# Antibody Fv substitutions against a carrier domain-containing protein

The target was a carrier domain-containing protein from Streptomycetaceae.

Target sequence (residues named without a prefix): MDVADRVTAVLVRMYRLAPESVLPDVPLYRLHIDSLALEELRLVLEDELRIDLEDVRLTSRSTVRELMDAVCAKTATV

Starting Fv (heavy chain H: and light chain L:, each numbered sequentially): VH: QVQLVQSGAEVKKPGASVKVSCKASGYTLIDHVMHWVRQAPGQGLEWMGYILLGSTAAKYNEKFKGKATMTSDTSASTAYMELSSLRSDDTAVYYCARFAPRGSSFAYWGQGTTVTVSS VL: DIVMTQSPSTLSASVGDRVTITCKASQSVDDELAWYQQKPGKAPKLLISDATTLQSGVPSRFSGSGSGTEFTLTISSLQPDDFATYFCQQSKSLPITFGQGTKLEIK

This is the structural model for those sequences.
Amino acid sequence: MDVADRVTAVLVRMYRLAPESVLPDVPLYRLHIDSLALEELRLVLEDELRIDLEDVRLTSRSTVRELMDAVCAKTATV
Amino acid sequence: QVQLVQSGAEVKKPGASVKVSCKASGYTLIDHVMHWVRQAPGQGLEWMGYILLGSTAAKYNEKFKGKATMTSDTSASTAYMELSSLRSDDTAVYYCARFAPRGSSFAYWGQGTTVTVSS
Amino acid sequence: DIVMTQSPSTLSASVGDRVTITCKASQSVDDELAWYQQKPGKAPKLLISDATTLQSGVPSRFSGSGSGTEFTLTISSLQPDDFATYFCQQSKSLPITFGQGTKLEIK
């Protein structure tokens, strides 16, 4: 399963989203993922993918694409 | 329906440690985060940190690093918080809490565990 | 850390009164603010999320308003069950912080 599919699966599971609503240009706050929900998401993604997102700049205004790109960059640099 | 049930009240002497438990039911997925919040007598609420149930992954409020250690049961239904080197100003009610599935508001709270530290 | 300052600290009111509690943040939290009710010996109960969103099961006499740095919780017609302490909470950044609380007492 590629990184994008894994991130989508986490979002769908954690926030009970319809998979078709997880579109690349959608900002996270539109999915009801605010600043603190995003901090929880970071923890889950770090644990599941064994990556470090502490230095990644993500906000609730970041898009799904920006989230996926950030995660992908961290999995590629291991 | 999510329920959070905490262990009973504790009375401790200064220098001791205490371990508070919080058992989640109705919502036991491994990716669920448990927060800990304390309330000293007559005071407001203080966020202590959070842990991912079923994991060691956690984040602490800097104020409580070295004081609090959060862990969870490998079955992913019980979270623990251990407080070390207790002092009288650690006397408080300690709550576990969780966000609703969407947003960052604490929709689910345990009943609280009173820890009293006195000579 | 974002400091949340509530006013007043204590409010005395009668059944049927309209009451207003204010929460001020030391920097903008956008709309990422929640309100809680707490009765003695009980855990806090979530009333309002995202500054204005009333939680399921919370009476419609409760409402929230504001954004940025100033927020208000209003009870339109106070009922006996509403005598409690109220807290605001910001969720914009870690550490999560709460206001010091407003105790609503019967007059």

All structures, and every effect of a substitution on binding, were computed rather than measured.

## The loops facing His32, Leu36 and Leu43

The first design carried H:p.Arg102Ser in CDR-H3, where the arginine hydrogen-bonded to the backbone of Tyr15 and Arg16 and rested against His32. Here the substitution kept predicted binding about steady. Serine made no lasting target contact, while H:Ala57 gained one with Asp47. The arginine's bonds apparently added little net benefit. The starting Fv remained the reference, the best design so far and the parent of the next.

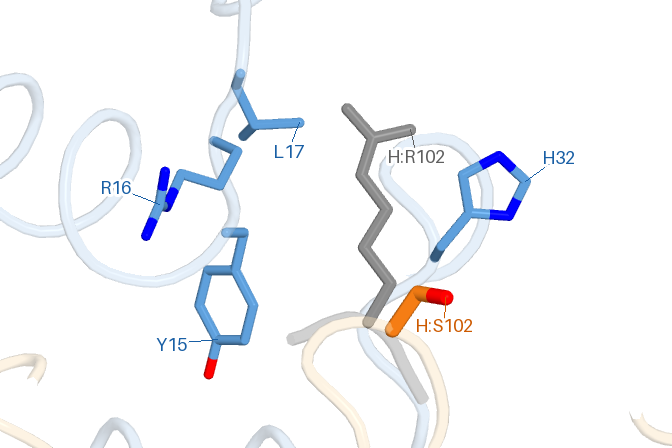
H:p.Arg102Ser near Tyr15, Arg16, Leu17 and His32, with the old side chain gray, the new one orange and target residues blue. The close-ups each come from a single predicted structure, whose polar contacts are dashed; some don't hold up in repeat predictions, and the text doesn't count them.

L:p.Ile96Val shortened a CDR-L3 side chain that lay against Leu36. Modelled affinity for the target improved, and this design became the reference. Valine still touched Leu36, so the contacts alone did not explain the gain. A branched hydrophobic residue with one carbon fewer may simply have fitted the leucine more comfortably.

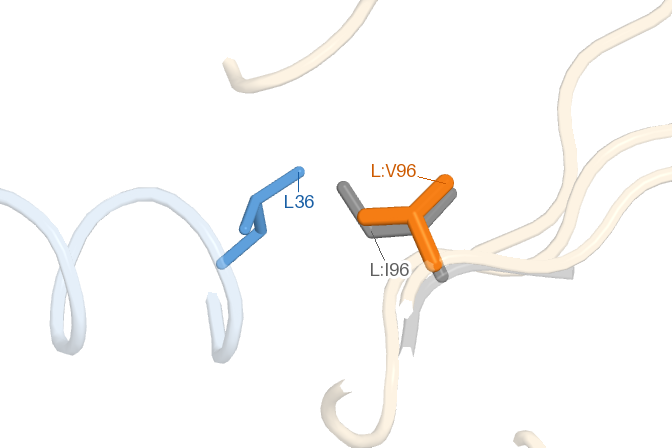
L:p.Ile96Val beside the target's Leu36.

In CDR-H2, H:p.Ala57Phe put an aromatic ring where a methyl group had met Leu43. This amounted to a downgrade in predicted binding, and alanine stayed. Phenylalanine still met Leu43, as H:Leu52 now did, and H:Ser104 gained a hydrogen bond to the Ala37 backbone. However, H:Ser55 lost its bond to Asp47, and Leu36 lost both its backbone bond with L:Ser91 and its packing with L:Val96. The ring probably shifted the Fv on the target.

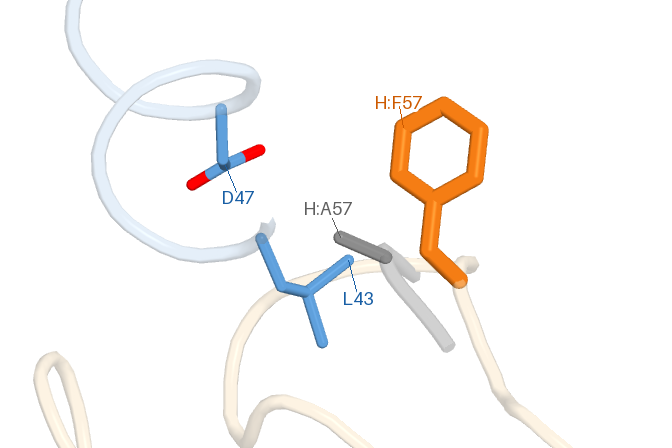
H:p.Ala57Phe with target residues Leu43 and Asp47.

H:p.Arg102Tyr again replaced the arginine that reached His32 and the backbone of Tyr15 and Arg16. Predicted affinity for this variant stayed about the same, leaving the reference unchanged. Tyrosine kept the His32 contact but gave up the hydrogen bonds. Together with the serine design, this suggested a position tolerant of different sizes and charges.

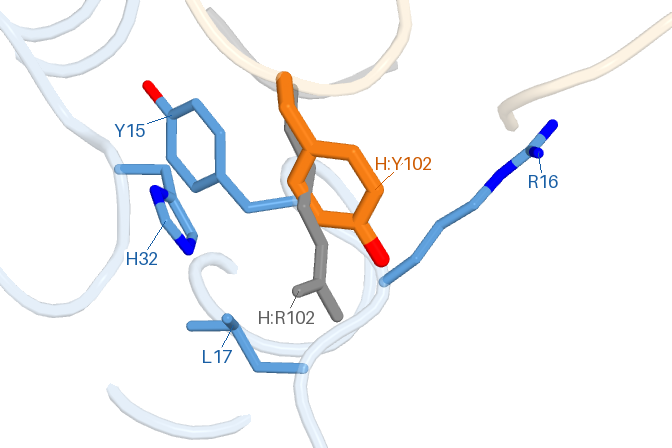
H:p.Arg102Tyr near target residues Tyr15, Arg16, Leu17 and His32.

## The heavy chain beside Arg13–Arg16 and Glu40

H:p.Ile30Trp enlarged a CDR-H1 residue that leaned on Arg13. Here computed binding held roughly level, and isoleucine was retained. Tryptophan lay against Arg16 instead, plausibly trading one arginine contact for another of similar worth.

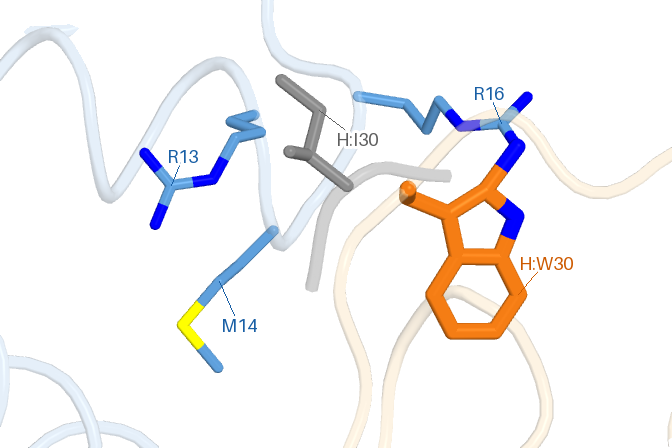
H:p.Ile30Trp with target residues Arg13, Met14 and Arg16.

Further along CDR-H1, H:p.Val33His replaced a small hydrophobic side chain nestled against Glu40. Expected affinity worsened, and the design was set aside. Histidine kept that contact and added a hydrogen bond to the Glu40 backbone. The cost of fitting a larger, polar group into the valine's space may have outweighed the new bond.

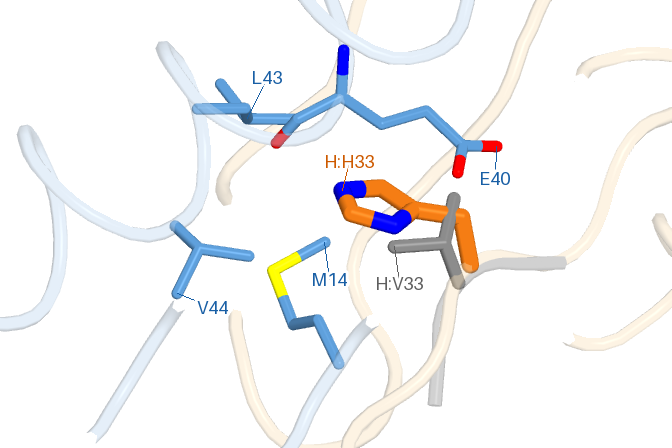
H:p.Val33His among target residues Met14, Glu40, Leu43 and Val44.

H:p.Pro101Ile changed a CDR-H3 proline that only grazed Met14 and Tyr15. The substitution was a predicted upgrade to binding and joined L:p.Ile96Val in the reference. Isoleucine packed against Tyr15 and Arg16. Its side chain probably reached nonpolar surface that the compact proline ring could not, although freeing the loop's backbone may also have helped.

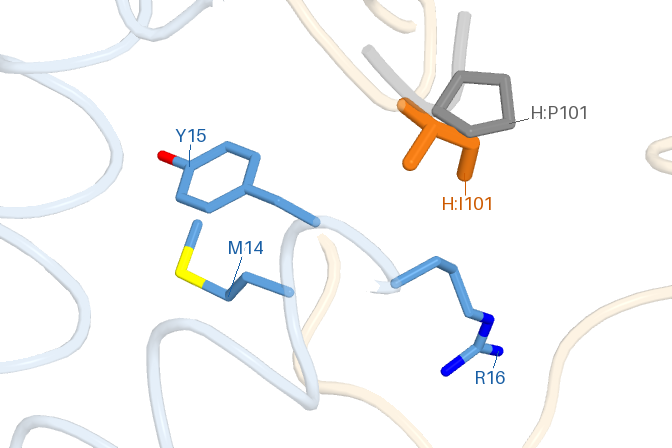
H:p.Pro101Ile beside target residues Met14, Tyr15 and Arg16.

## The stretch from Asp34 to Glu40

L:p.Glu32Thr removed a CDR-L1 glutamate that lay against Asp34 and Ser35. It had hydrogen-bonded to the side chain and backbone of Ser35, while holding its negative charge near that of Asp34. Predicted affinity went down, so glutamate stayed. Threonine only brushed Asp34 and made no bonds to Ser35. Losing those bonds and the packing apparently cost more than relieving the repulsion saved.

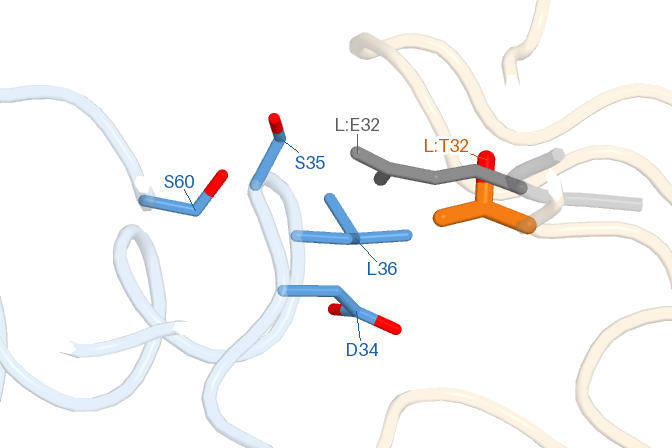
L:p.Glu32Thr with target residues Asp34, Ser35, Leu36 and Ser60.

L:p.Leu94Arg placed a positive charge in CDR-L3, where the leucine touched Leu36. Here modelled binding was essentially unchanged, and the reference stood. Arginine preserved the Leu36 contact and formed a salt bridge with Glu39, while H:Lys59 formed another with Glu54. Charged groups give up favorable interactions with water when they pair, which may explain why these bridges brought no clear gain.

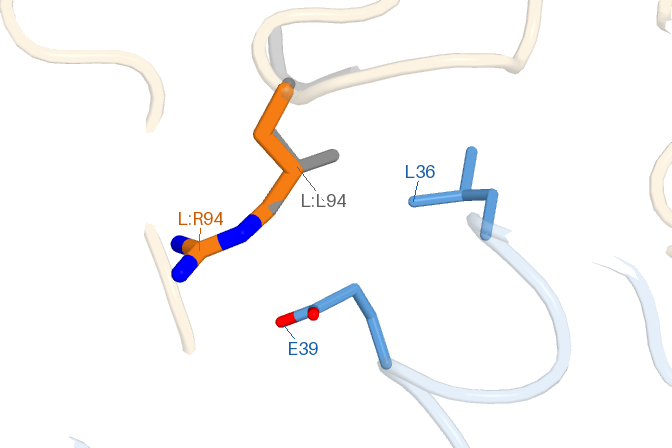
L:p.Leu94Arg beside target residues Leu36 and Glu39.

At the base of CDR-H3, H:p.Phe99Leu replaced a ring that pressed against Leu36 and Glu40. Computed affinity improved greatly, and the substitution was added to the reference. Leucine kept both partners. Elsewhere, H:Asp31 gained contact with Met14, H:His35 reached Leu36, and H:Ser104 hydrogen-bonded to the Leu36 backbone, although L:Leu94 lost touch with Leu36. The smaller side chain probably let the surrounding heavy-chain residues settle closer to the target.

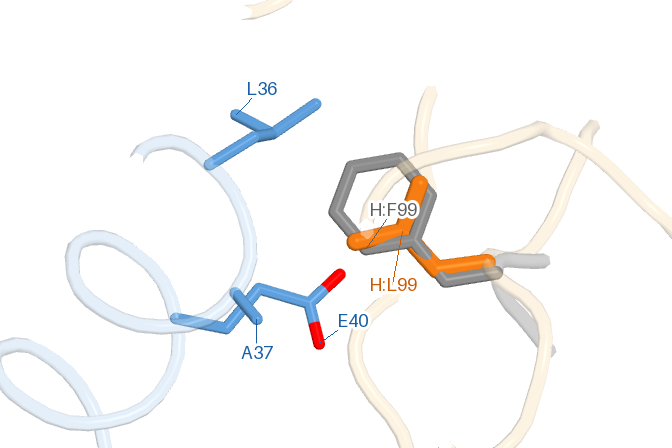
H:p.Phe99Leu with target residues Leu36, Ala37 and Glu40.

L:p.Lys92Tyr exchanged a CDR-L3 lysine that scarcely reached Ser35. It proved about neutral for predicted binding and was not carried forward. The new residue hydrogen-bonded to Ser35 through its own backbone, which suggested that the tyrosine ring itself had little to offer there.

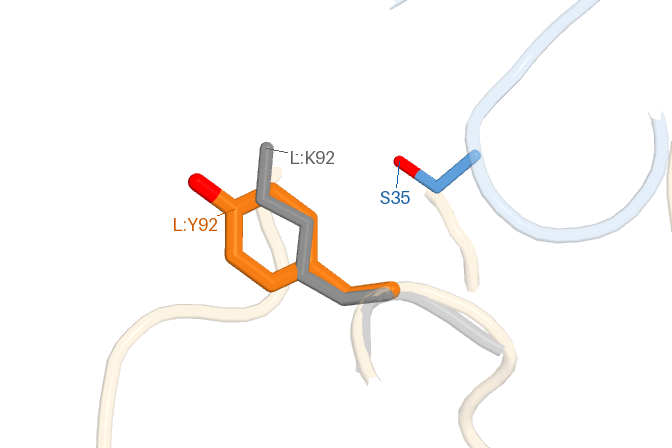
L:p.Lys92Tyr next to the target's Ser35.

## The flank and first turn of the Ser35–Glu48 helix

H:p.Tyr50His put a smaller ring at a CDR-H2 position that rested on Leu43. Predicted affinity stayed much the same, and the reference kept tyrosine. Histidine contacted Glu39 instead, and the L:Lys92 backbone gained a hydrogen bond to Ser35. These gains may have roughly balanced the lost Leu43 contact.

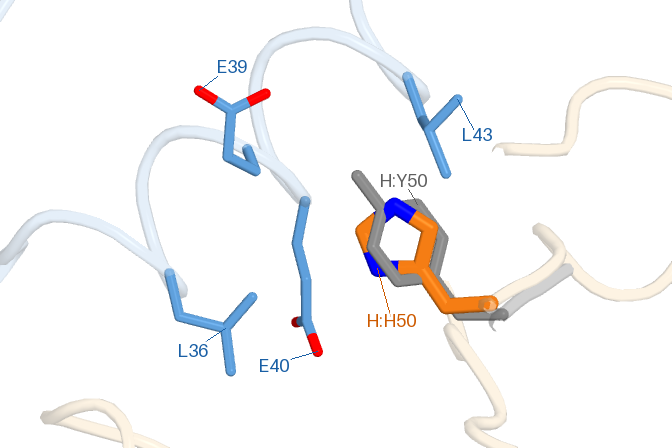
H:p.Tyr50His facing target residues Leu36, Glu39, Glu40 and Leu43.

H:p.Ser104Arg lengthened a CDR-H3 residue that touched Leu36 and hydrogen-bonded to Asp34 and the backbone of Leu36 and Ala37. Here the substitution lowered modelled binding and was dropped. Arginine exchanged all those contacts for a hydrogen bond to His32. The neighboring H:Gly103 lost its backbone bond with His32, while H:Tyr50 gained contact with Glu39. Backbone amides in a helix's first turn lack partners within the helix, and a short hydroxyl side chain probably suited them better.

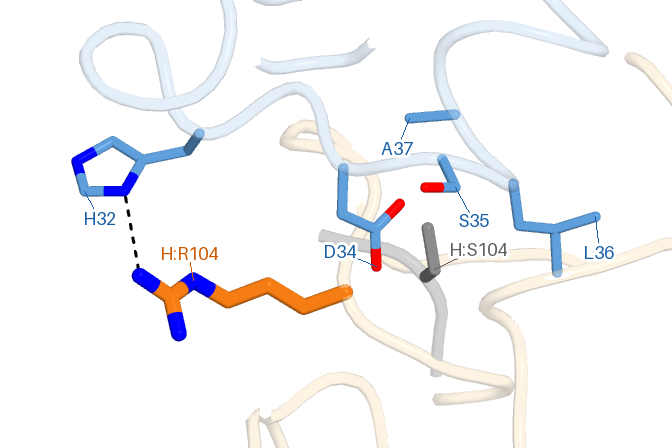
H:p.Ser104Arg with target residues His32, Asp34, Ser35, Leu36 and Ala37.

H:p.Tyr50Met swapped the ring on Leu43 for a flexible, nonpolar chain. Expected affinity was broadly maintained, and the reference did not change. Methionine spanned both Glu39 and Leu43, suggesting that packing along this helix did not require an aromatic residue.

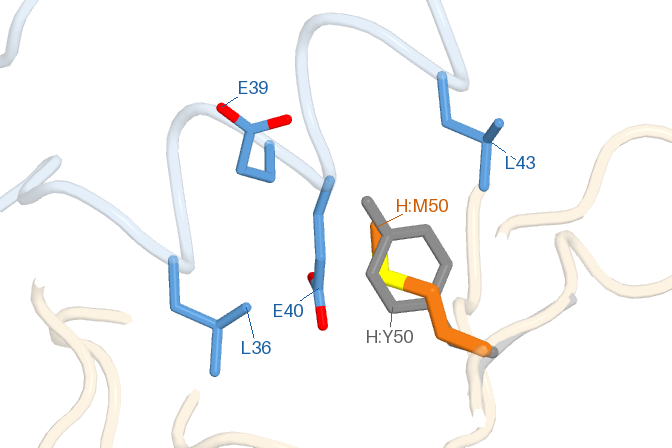
H:p.Tyr50Met facing target residues Leu36, Glu39, Glu40 and Leu43.

H:p.Tyr50Lys replaced the same tyrosine on Leu43 with a flexible, positively charged chain. This was a downgrade in computed binding, so tyrosine again remained. Lysine touched Glu39 and Leu43 and hydrogen-bonded to the Glu39 backbone, and the L:Lys92 backbone bonded to Ser35. Since histidine and methionine had been tolerated, the likely cost was partly burying a full charge without a salt bridge.

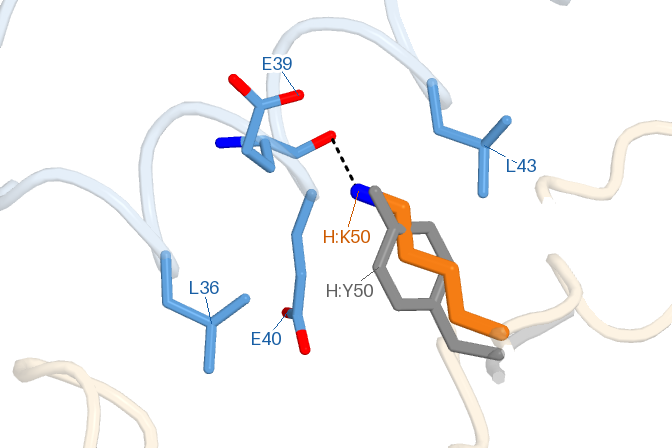
H:p.Tyr50Lys facing target residues Leu36, Glu39, Glu40 and Leu43.

## CDR-H1 opposite Glu40

H:p.Val33Lys introduced a long, basic side chain where valine sat against Glu40. Predicted affinity went down sharply, and valine was kept. Lysine touched Glu40 without forming a salt bridge, while H:Tyr50 gained contact with Glu40 and a hydrogen bond to the Glu39 backbone. As with histidine here, a larger and more polar residue seemed poorly accommodated, even beside an acidic partner.

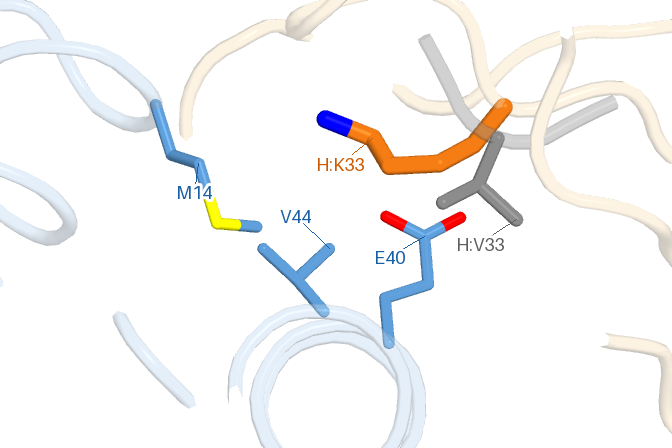
H:p.Val33Lys among target residues Met14, Glu40 and Val44.

H:p.His35Leu put a nonpolar residue in place of a histidine that touched Leu36 and hydrogen-bonded to Glu40. Modelled affinity worsened greatly, and the design was discarded. Leucine only skimmed Leu36. H:His32 gained hydrogen bonds to Glu40 and the Met14 backbone and packed against Met14. Meanwhile, H:Ala57 parted from Leu43, H:Leu99 parted from Glu40, and L:Ser91 lost its backbone bond with Leu36. The original histidine probably both satisfied Glu40 and helped align the helix across the two chains.

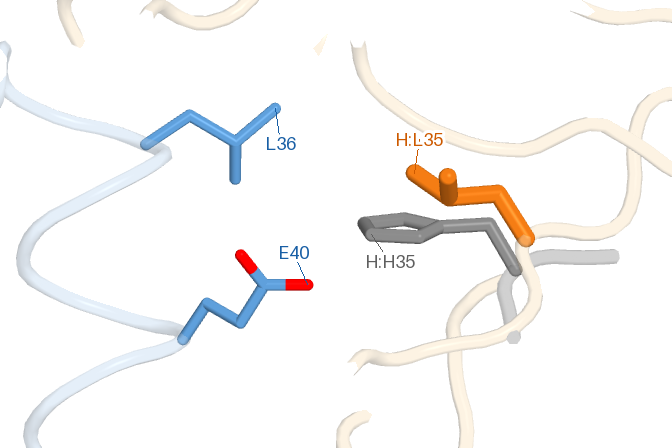
H:p.His35Leu beside target residues Leu36 and Glu40.

## The whole interface

The best design overall was H:p.Phe99Leu + H:p.Pro101Ile + L:p.Ile96Val. It was predicted to bind far better than the starting Fv, and its interface was modelled with confidence.

Its sequence was: VH: QVQLVQSGAEVKKPGASVKVSCKASGYTLIDHVMHWVRQAPGQGLEWMGYILLGSTAAKYNEKFKGKATMTSDTSASTAYMELSSLRSDDTAVYYCARLAIRGSSFAYWGQGTTVTVSS VL: DIVMTQSPSTLSASVGDRVTITCKASQSVDDELAWYQQKPGKAPKLLISDATTLQSGVPSRFSGSGSGTEFTLTISSLQPDDFATYFCQQSKSLPVTFGQGTKLEIK

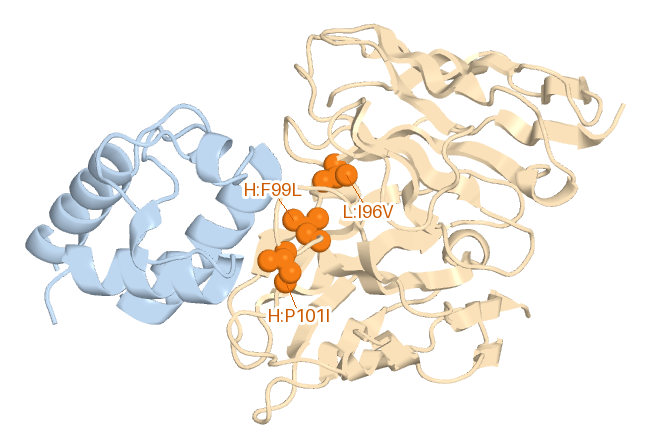
The whole final complex, with the target pale blue, the binder pale orange and the side chains that differ from the start as orange spheres.

The predictions favored a close, uncrowded fit around Leu36 and Glu40, made by modest hydrophobic side chains: H:Leu99 over phenylalanine, L:Val96 over isoleucine, and H:Val33 over histidine or lysine. Beside this core, they favored the hydrophobic reach of H:Ile101 toward Tyr15 and Arg16.

They also favored keeping well-placed polar groups: H:His35 for Glu40, the small H:Ser104 for Asp34 and the helix's first turn, and L:Glu32 for Ser35, despite the like charge nearby. Along Leu43, a small residue suited H:57, while H:50 accepted tyrosine, histidine or methionine. Positions H:30, H:102, L:92 and L:94 tolerated the alternatives tried without clear benefit.

The changes to avoid, by these predictions, were extra bulk at H:33, H:57 or H:104, lysine at H:50, and loss of the hydrogen-bonding side chains at H:35 or L:32. Although this face of the target was rich in acidic residues, no added lysine or arginine improved predicted binding. Every predicted gain came from reshaping a nonpolar side chain.